# Fitting an antibody to a homing endonuclease domain protein

A helical surface that mixes hydrophobic side chains with charged ones poses a chemical problem: a binder must cover the greasy parts without stranding polar groups away from water. Here that surface belongs to a homing endonuclease LAGLIDADG domain-containing protein from Candidatus Pacearchaeota, and the binder is an antibody Fv.

Target sequence: MKLKPSAKMKRRYLLIRGGKKDIENAILDYIGILGWANSSPYFVGQKGKEWILAVNRKELDRVKASFAVYPEKIEVIKVSGTLRGIK

Starting design: VH: QVQLVQSGAEVKKPGSSVKVSCKASGYTFTPFAINWVRQAPGQGLEYLGIIVPAYDGPNYNEKFKGRVTITADKSTSTAYMELSSLRSEDTAVYYCARIPPTLSKKNKYKYVWGQGTMVTVSS VL: DVVMTQSPLSLPVTLGQPASISCRSSQSLQFSEEKIFLYWFQQRPGQSPRRLIYQASIRDSGVPDRFSGSGSGTDFTLKISRVEAEDVGVYYCMQGADGSPTFGQGTKLEIK

All structures and binding outcomes here are computer predictions, not measurements. HC and LC mark the antibody's heavy and light chains, each numbered sequentially. Every design is compared with the parent, the best design so far, and a mutation is carried forward only if its design ranks higher.

## 1. LC F31I

Q: What happens when LC F31I replaces an aromatic ring in CDR-L1 with a branched side chain?

A: The design ranks lower. LC F31 rests against target L28 and I33, whereas the isoleucine variant cannot be placed reliably on the target. Hydrophobicity alone seems insufficient, and the ring's reach or flat face may matter.

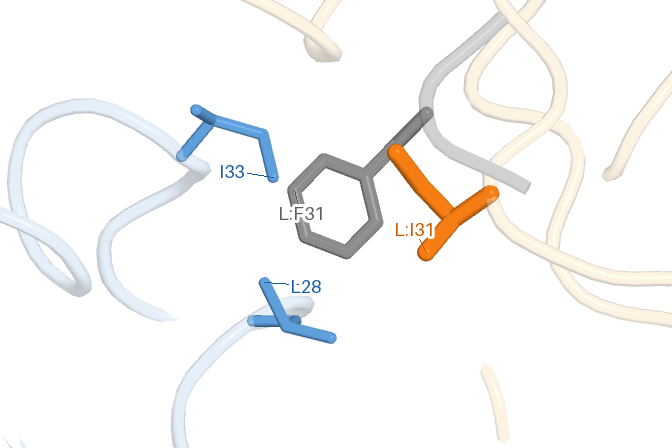
LC F31I is shown with the old side chain in gray, the new one in orange, and target L28 and I33 in blue. Here and below, any dashes link polar atoms that lie close in one sampled model; the description keeps to bonds found in a majority of the models.

## 2. LC D98E

Q: LC D98E lengthens an acidic side chain in CDR-L3. How does the design fare?

A: Predicted affinity falls. The aspartate only grazes target L34, and the glutamate variant has no dependable bound structure. Since charge is preserved, length may be the problem, though so faint a contact explains little.

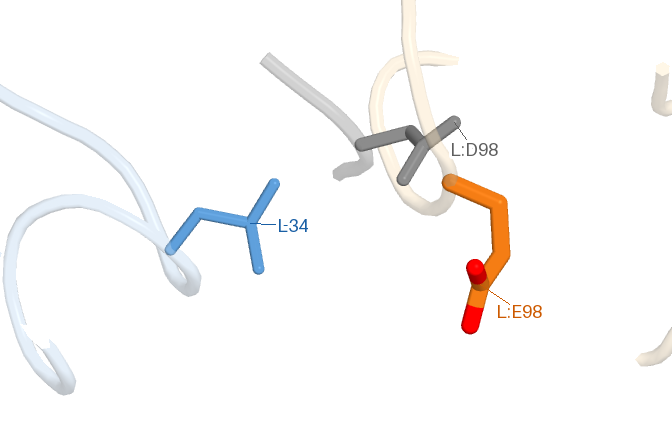
LC D98E is laid onto the parent's pose beside target L34.

## 3. HC I99R

Q: What follows when HC I99R puts a long, charged side chain at a hydrophobic CDR-H3 position?

A: Computed binding goes up, and this becomes the parent. Isoleucine makes no consistent target contact, while arginine hydrogen-bonds to the backbone of target Y30, plausibly satisfying an exposed carbonyl.

The antibody also shifts. HC V52 gains target V69, and HC Y55 meets target K64 and hydrogen-bonds to D61. HC P31 loses its backbone bond to target Y30, and both it and HC F32 stop packing against target V69. The benefit may reflect this whole rearrangement.

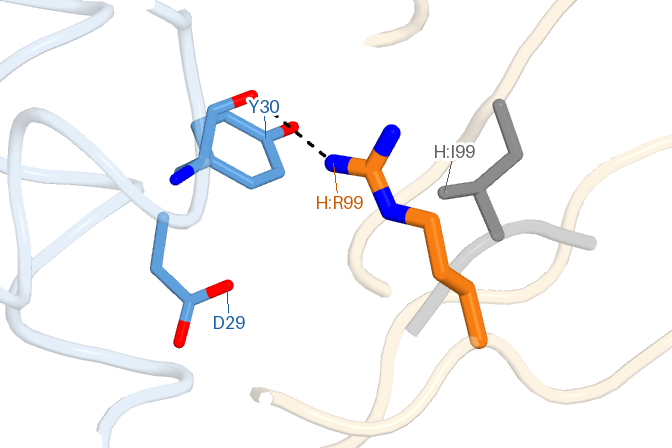
HC I99R appears with target D29 and Y30.

## 4. LC D98K

Q: LC D98K reverses a charge in CDR-L3. What is the effect?

A: The mutation is predicted to be harmful. Aspartate now lies against target L34. Lysine touches both I33 and L34, and HC R99 adds a hydrogen bond to the target D29 backbone, so the contacts do not explain the decline. With glutamate also ranking lower, this position may prefer a short side chain.

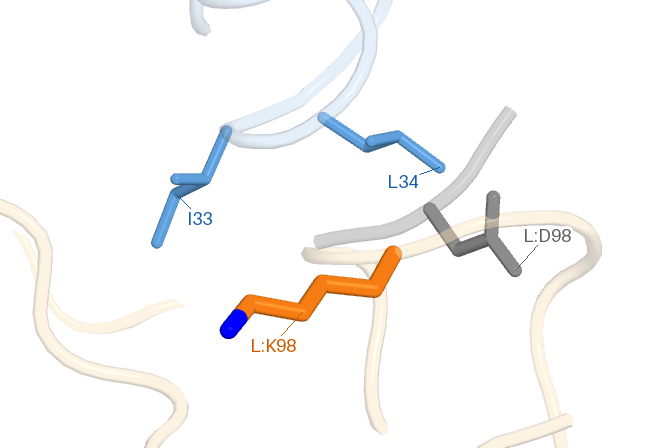
LC D98K is drawn beside target I33 and L34.

## 5. HC T102D

Q: How does the interface respond to HC T102D, which trades a hydroxyl for a carboxylate in CDR-H3?

A: Computed binding goes down. Threonine hydrogen-bonds to target D29 through both backbone and side chain, but aspartate keeps only the backbone bond. HC Y55 also loses target K64. Replacing a hydrogen-bond donor with a negative charge beside an acid is the likely cost.

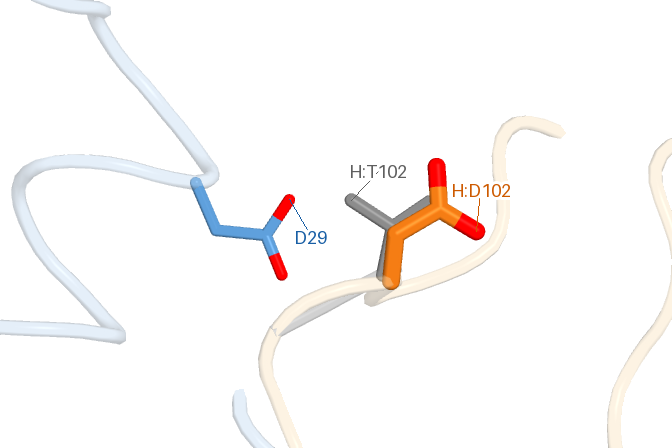
HC T102D is shown next to target D29.

## 6. LC F37V

Q: LC F37V shrinks a hydrophobic residue in CDR-L1. Where does the design rank?

A: It ranks far lower. Like LC F31, this phenylalanine covers target L28 and I33, and with valine no convincing binding arrangement emerges. Valine is probably too short to fill the ring's place on that patch.

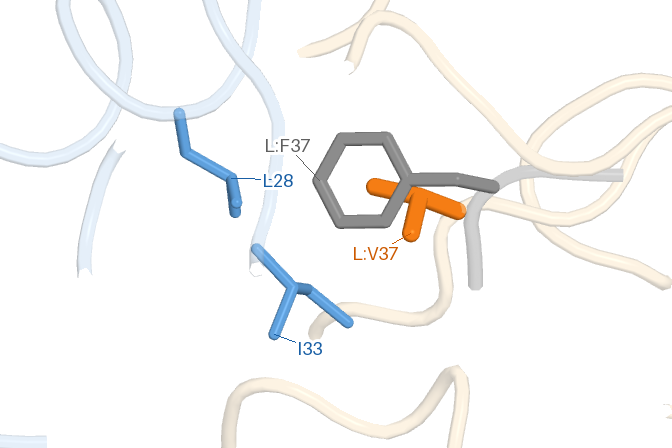
LC F37V appears alongside target L28 and I33.

## 7. HC K106T

Q: What does removing a positive charge from CDR-H3 with HC K106T do?

A: Predicted affinity holds about level, and the parent keeps lysine. That side chain lies against target E72, whereas threonine only brushes P71 and E72. Despite the opposite charges, the lysine contact appears to contribute little.

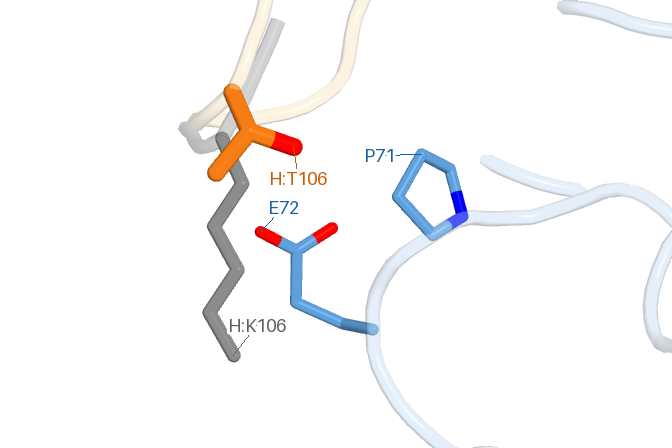
HC K106T is pictured with target P71 and E72.

## 8. HC L103W

Q: HC L103W brings a large aromatic side chain into CDR-H3. What results?

A: It is expected to reduce affinity sharply. Leucine nestles among target N25, L28 and D29, with a backbone hydrogen bond to D29. The tryptophan variant yields no trustworthy pose, suggesting that the rigid indole is too bulky to sit against this helix.

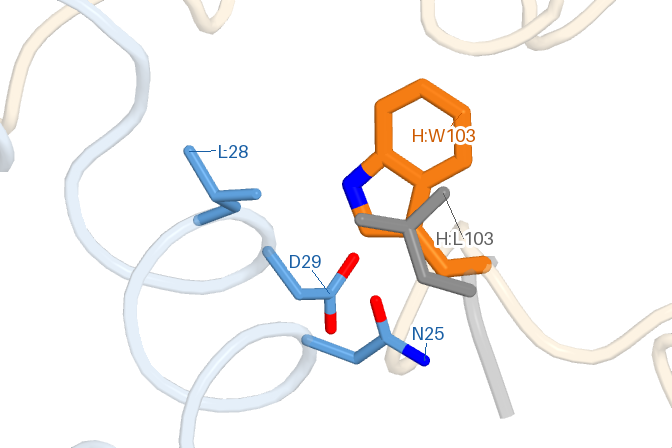
HC L103W is shown with target N25, L28 and D29.

## 9. HC F32L

Q: How does HC F32L, an aromatic-to-aliphatic swap in CDR-H1, compare with the parent?

A: It is predicted to be harmless, but is not adopted. Either side chain merely skims target V69. In the current pose this position is peripheral, which probably makes the ring dispensable.

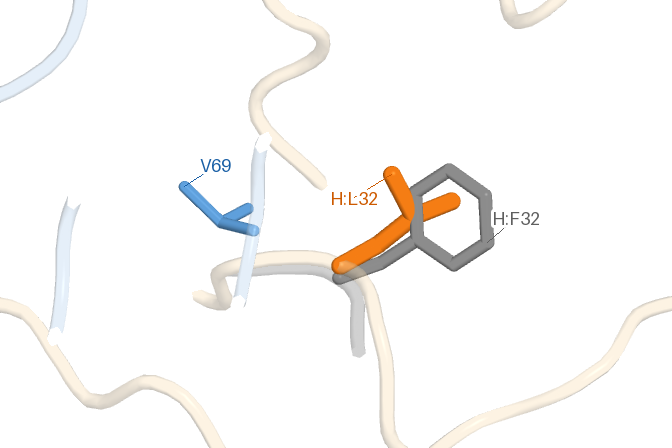
HC F32L is drawn near target V69.

## 10. HC S104R

Q: HC S104R exchanges a small polar CDR-H3 residue for a long cation. What happens?

A: Predicted affinity drops. Serine fits against target Y70 and P71 and hydrogen-bonds to E72. Arginine forms a salt bridge with E72 but gives up that packing, and HC K106 loses its own contact with target E72. The ion pair apparently cannot repay the lost fit.

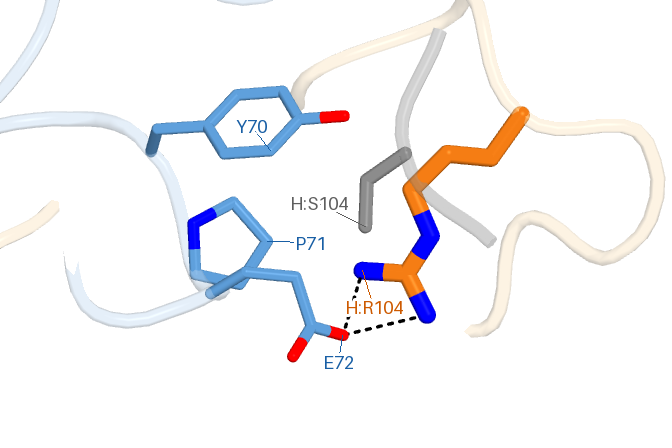
HC S104R appears beside target Y70, P71 and E72.

## 11. LC F31Y

Q: What comes of adding a hydroxyl to a CDR-L1 ring with LC F31Y?

A: The design ranks about the same, so phenylalanine stays. In the parent it contacts target L28, I33 and W36, and tyrosine retains L28 and I33. Set beside the isoleucine result, this suggests that an aromatic ring is the useful feature.

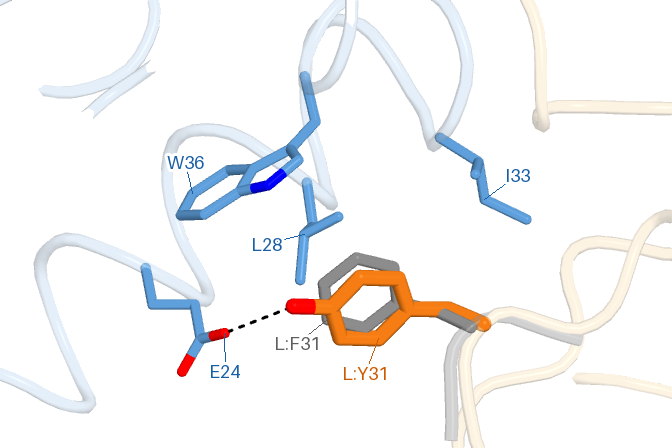
LC F31Y is shown among target E24, L28, I33 and W36.

## 12. LC G99L

Q: LC G99L places a hydrophobic side chain at a CDR-L3 glycine. How does the prediction respond?

A: Predicted affinity rises, and the mutation is carried forward. Glycine scarcely reaches target I31 and R62, while leucine packs against both and against Y30. HC R99 also gains packing with target Y30 and a bond to the D29 backbone, and HC K106 meets target P71. Leucine seems to fill vacant space and may steady its neighbors.

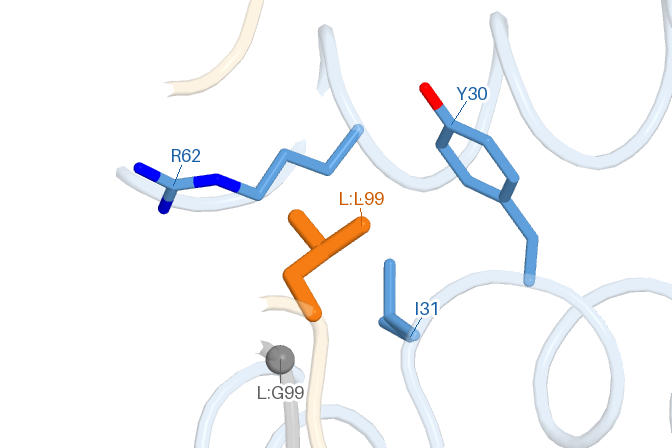
LC G99L is pictured with target Y30, I31 and R62.

## 13. HC L103I

Q: What is the effect of HC L103I, which moves a side-chain branch in CDR-H3?

A: Computed binding is essentially unchanged, and leucine remains. Isoleucine preserves the packing with target N25, L28 and D29 and the backbone bond to D29, while LC K35 picks up target L28. Given the tryptophan result, size seems to matter more here than branching.

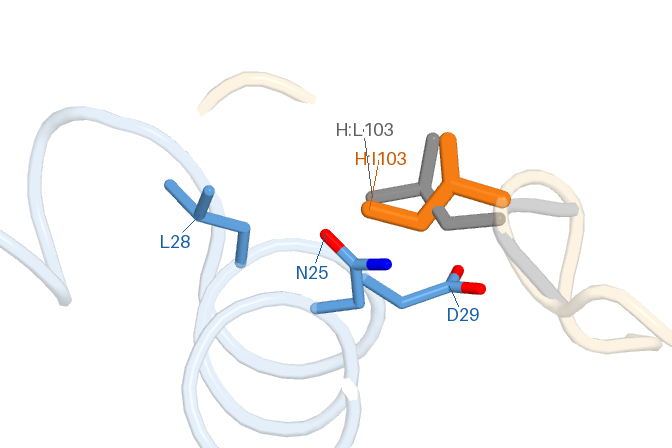
HC L103I is drawn against target N25, L28 and D29.

## 14. HC G57L

Q: HC G57L adds bulk at a flexible CDR-H2 position. How does this design compare?

A: It ranks higher and becomes the parent. Glycine has only a glancing contact with target Y30, whereas leucine lies along D61 and R62, probably using the nonpolar carbons of those charged residues. Nearby, HC V52 gains target A65, and HC Y55 trades its packing and hydrogen bond with target D61 for contact with A68.

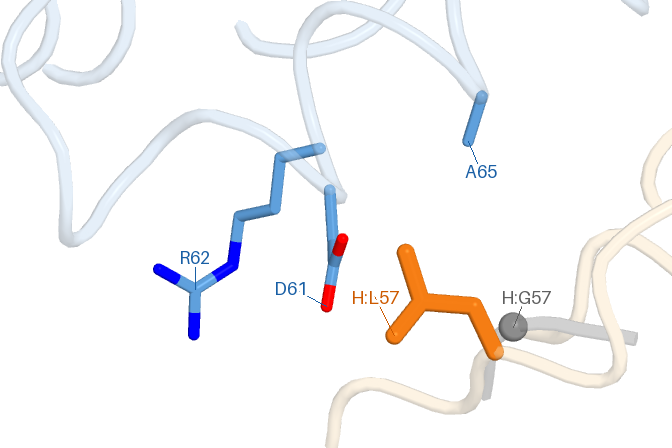
HC G57L appears with target D61, R62 and A65.

## 15. LC L29I

Q: What happens when LC L29I swaps one isomer for another in CDR-L1?

A: Predicted affinity hardly moves, and the parent stands. Both residues sit at the fringe of target I33, so their shape probably matters little. HC Y109 loses contact with target P71 at no evident cost.

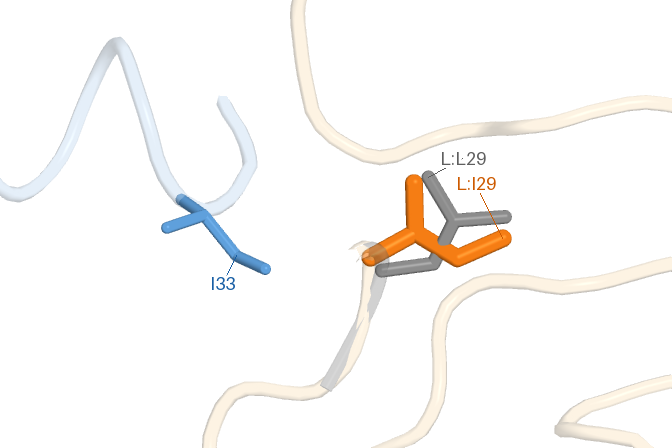
LC L29I is shown near target I33.

## 16. HC S104H

Q: HC S104H introduces a polar ring into CDR-H3. What is the outcome?

A: The design roughly ties with the parent, which keeps serine. Histidine maintains the packing with target Y70 and P71 and the hydrogen bond to E72. It also leans on target E72 as HC K106 loses that contact. Preserving serine's interactions may be why it is tolerated where arginine is not.

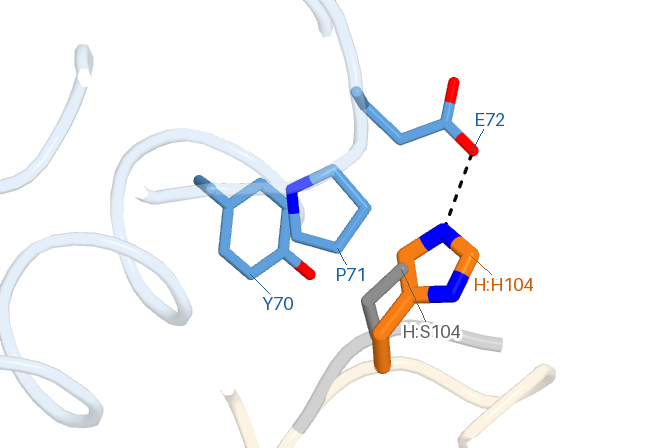
HC S104H is pictured beside target Y70, P71 and E72.

## 17. HC Y55V

Q: How does the design fare when HC Y55V replaces a CDR-H2 ring with a small branched side chain?

A: The mutation is expected to enhance affinity and is kept. Tyrosine spans target K64, A65 and A68, while valine touches only A65, so contacts alone do not explain the gain. With HC L57 present, tyrosine has already lost its bond to target D61, and a compact residue may fit more easily.

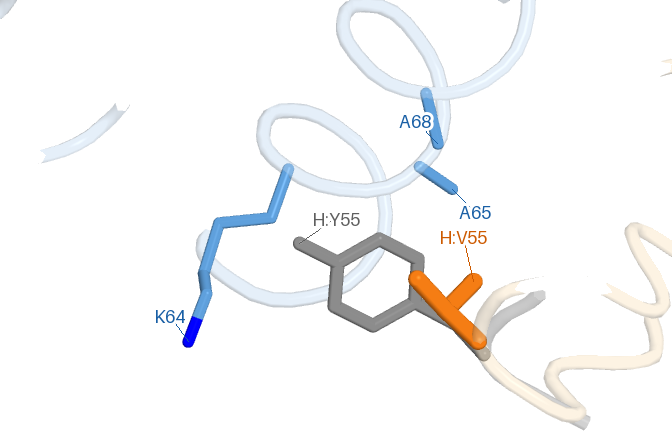
HC Y55V is drawn with target K64, A65 and A68.

## What this target wants

The best design carries HC Y55V + HC G57L + HC I99R + LC G99L. It ranks far higher than the start, and its interface is modelled with confidence.

Final design: VH: QVQLVQSGAEVKKPGSSVKVSCKASGYTFTPFAINWVRQAPGQGLEYLGIIVPAVDLPNYNEKFKGRVTITADKSTSTAYMELSSLRSEDTAVYYCARRPPTLSKKNKYKYVWGQGTMVTVSS VL: DVVMTQSPLSLPVTLGQPASISCRSSQSLQFSEEKIFLYWFQQRPGQSPRRLIYQASIRDSGVPDRFSGSGSGTDFTLKISRVEAEDVGVYYCMQGADLSPTFGQGTKLEIK

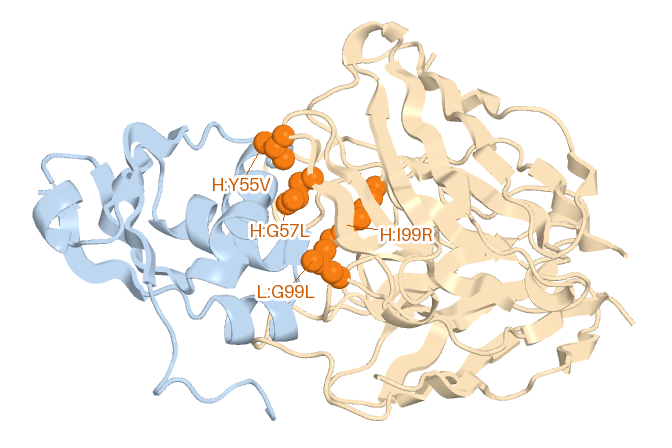
The final complex shows the target in pale blue and the antibody in pale orange, with side chains that differ from the start as orange spheres.

The predictions favor hydrogen-bond donors facing target D29 and Y30, supplied by HC R99 and HC T102. Around this polar center, they favor aromatic rings at LC 31 and 37 over target L28 and I33, and leucine or isoleucine at HC 103. Leucines at LC 99 and HC 57 extend the packing around target R62, while compact HC V55 suits target A65. At HC 104, serine or histidine combines packing with a hydrogen bond to target E72.

The predictions disfavor small aliphatic replacements for the LC rings, tryptophan at HC 103, an acid at HC 102, arginine at HC 104, and glutamate or lysine at LC 98. HC 32, HC 106 and LC 29 appear indifferent to the substitutions tried.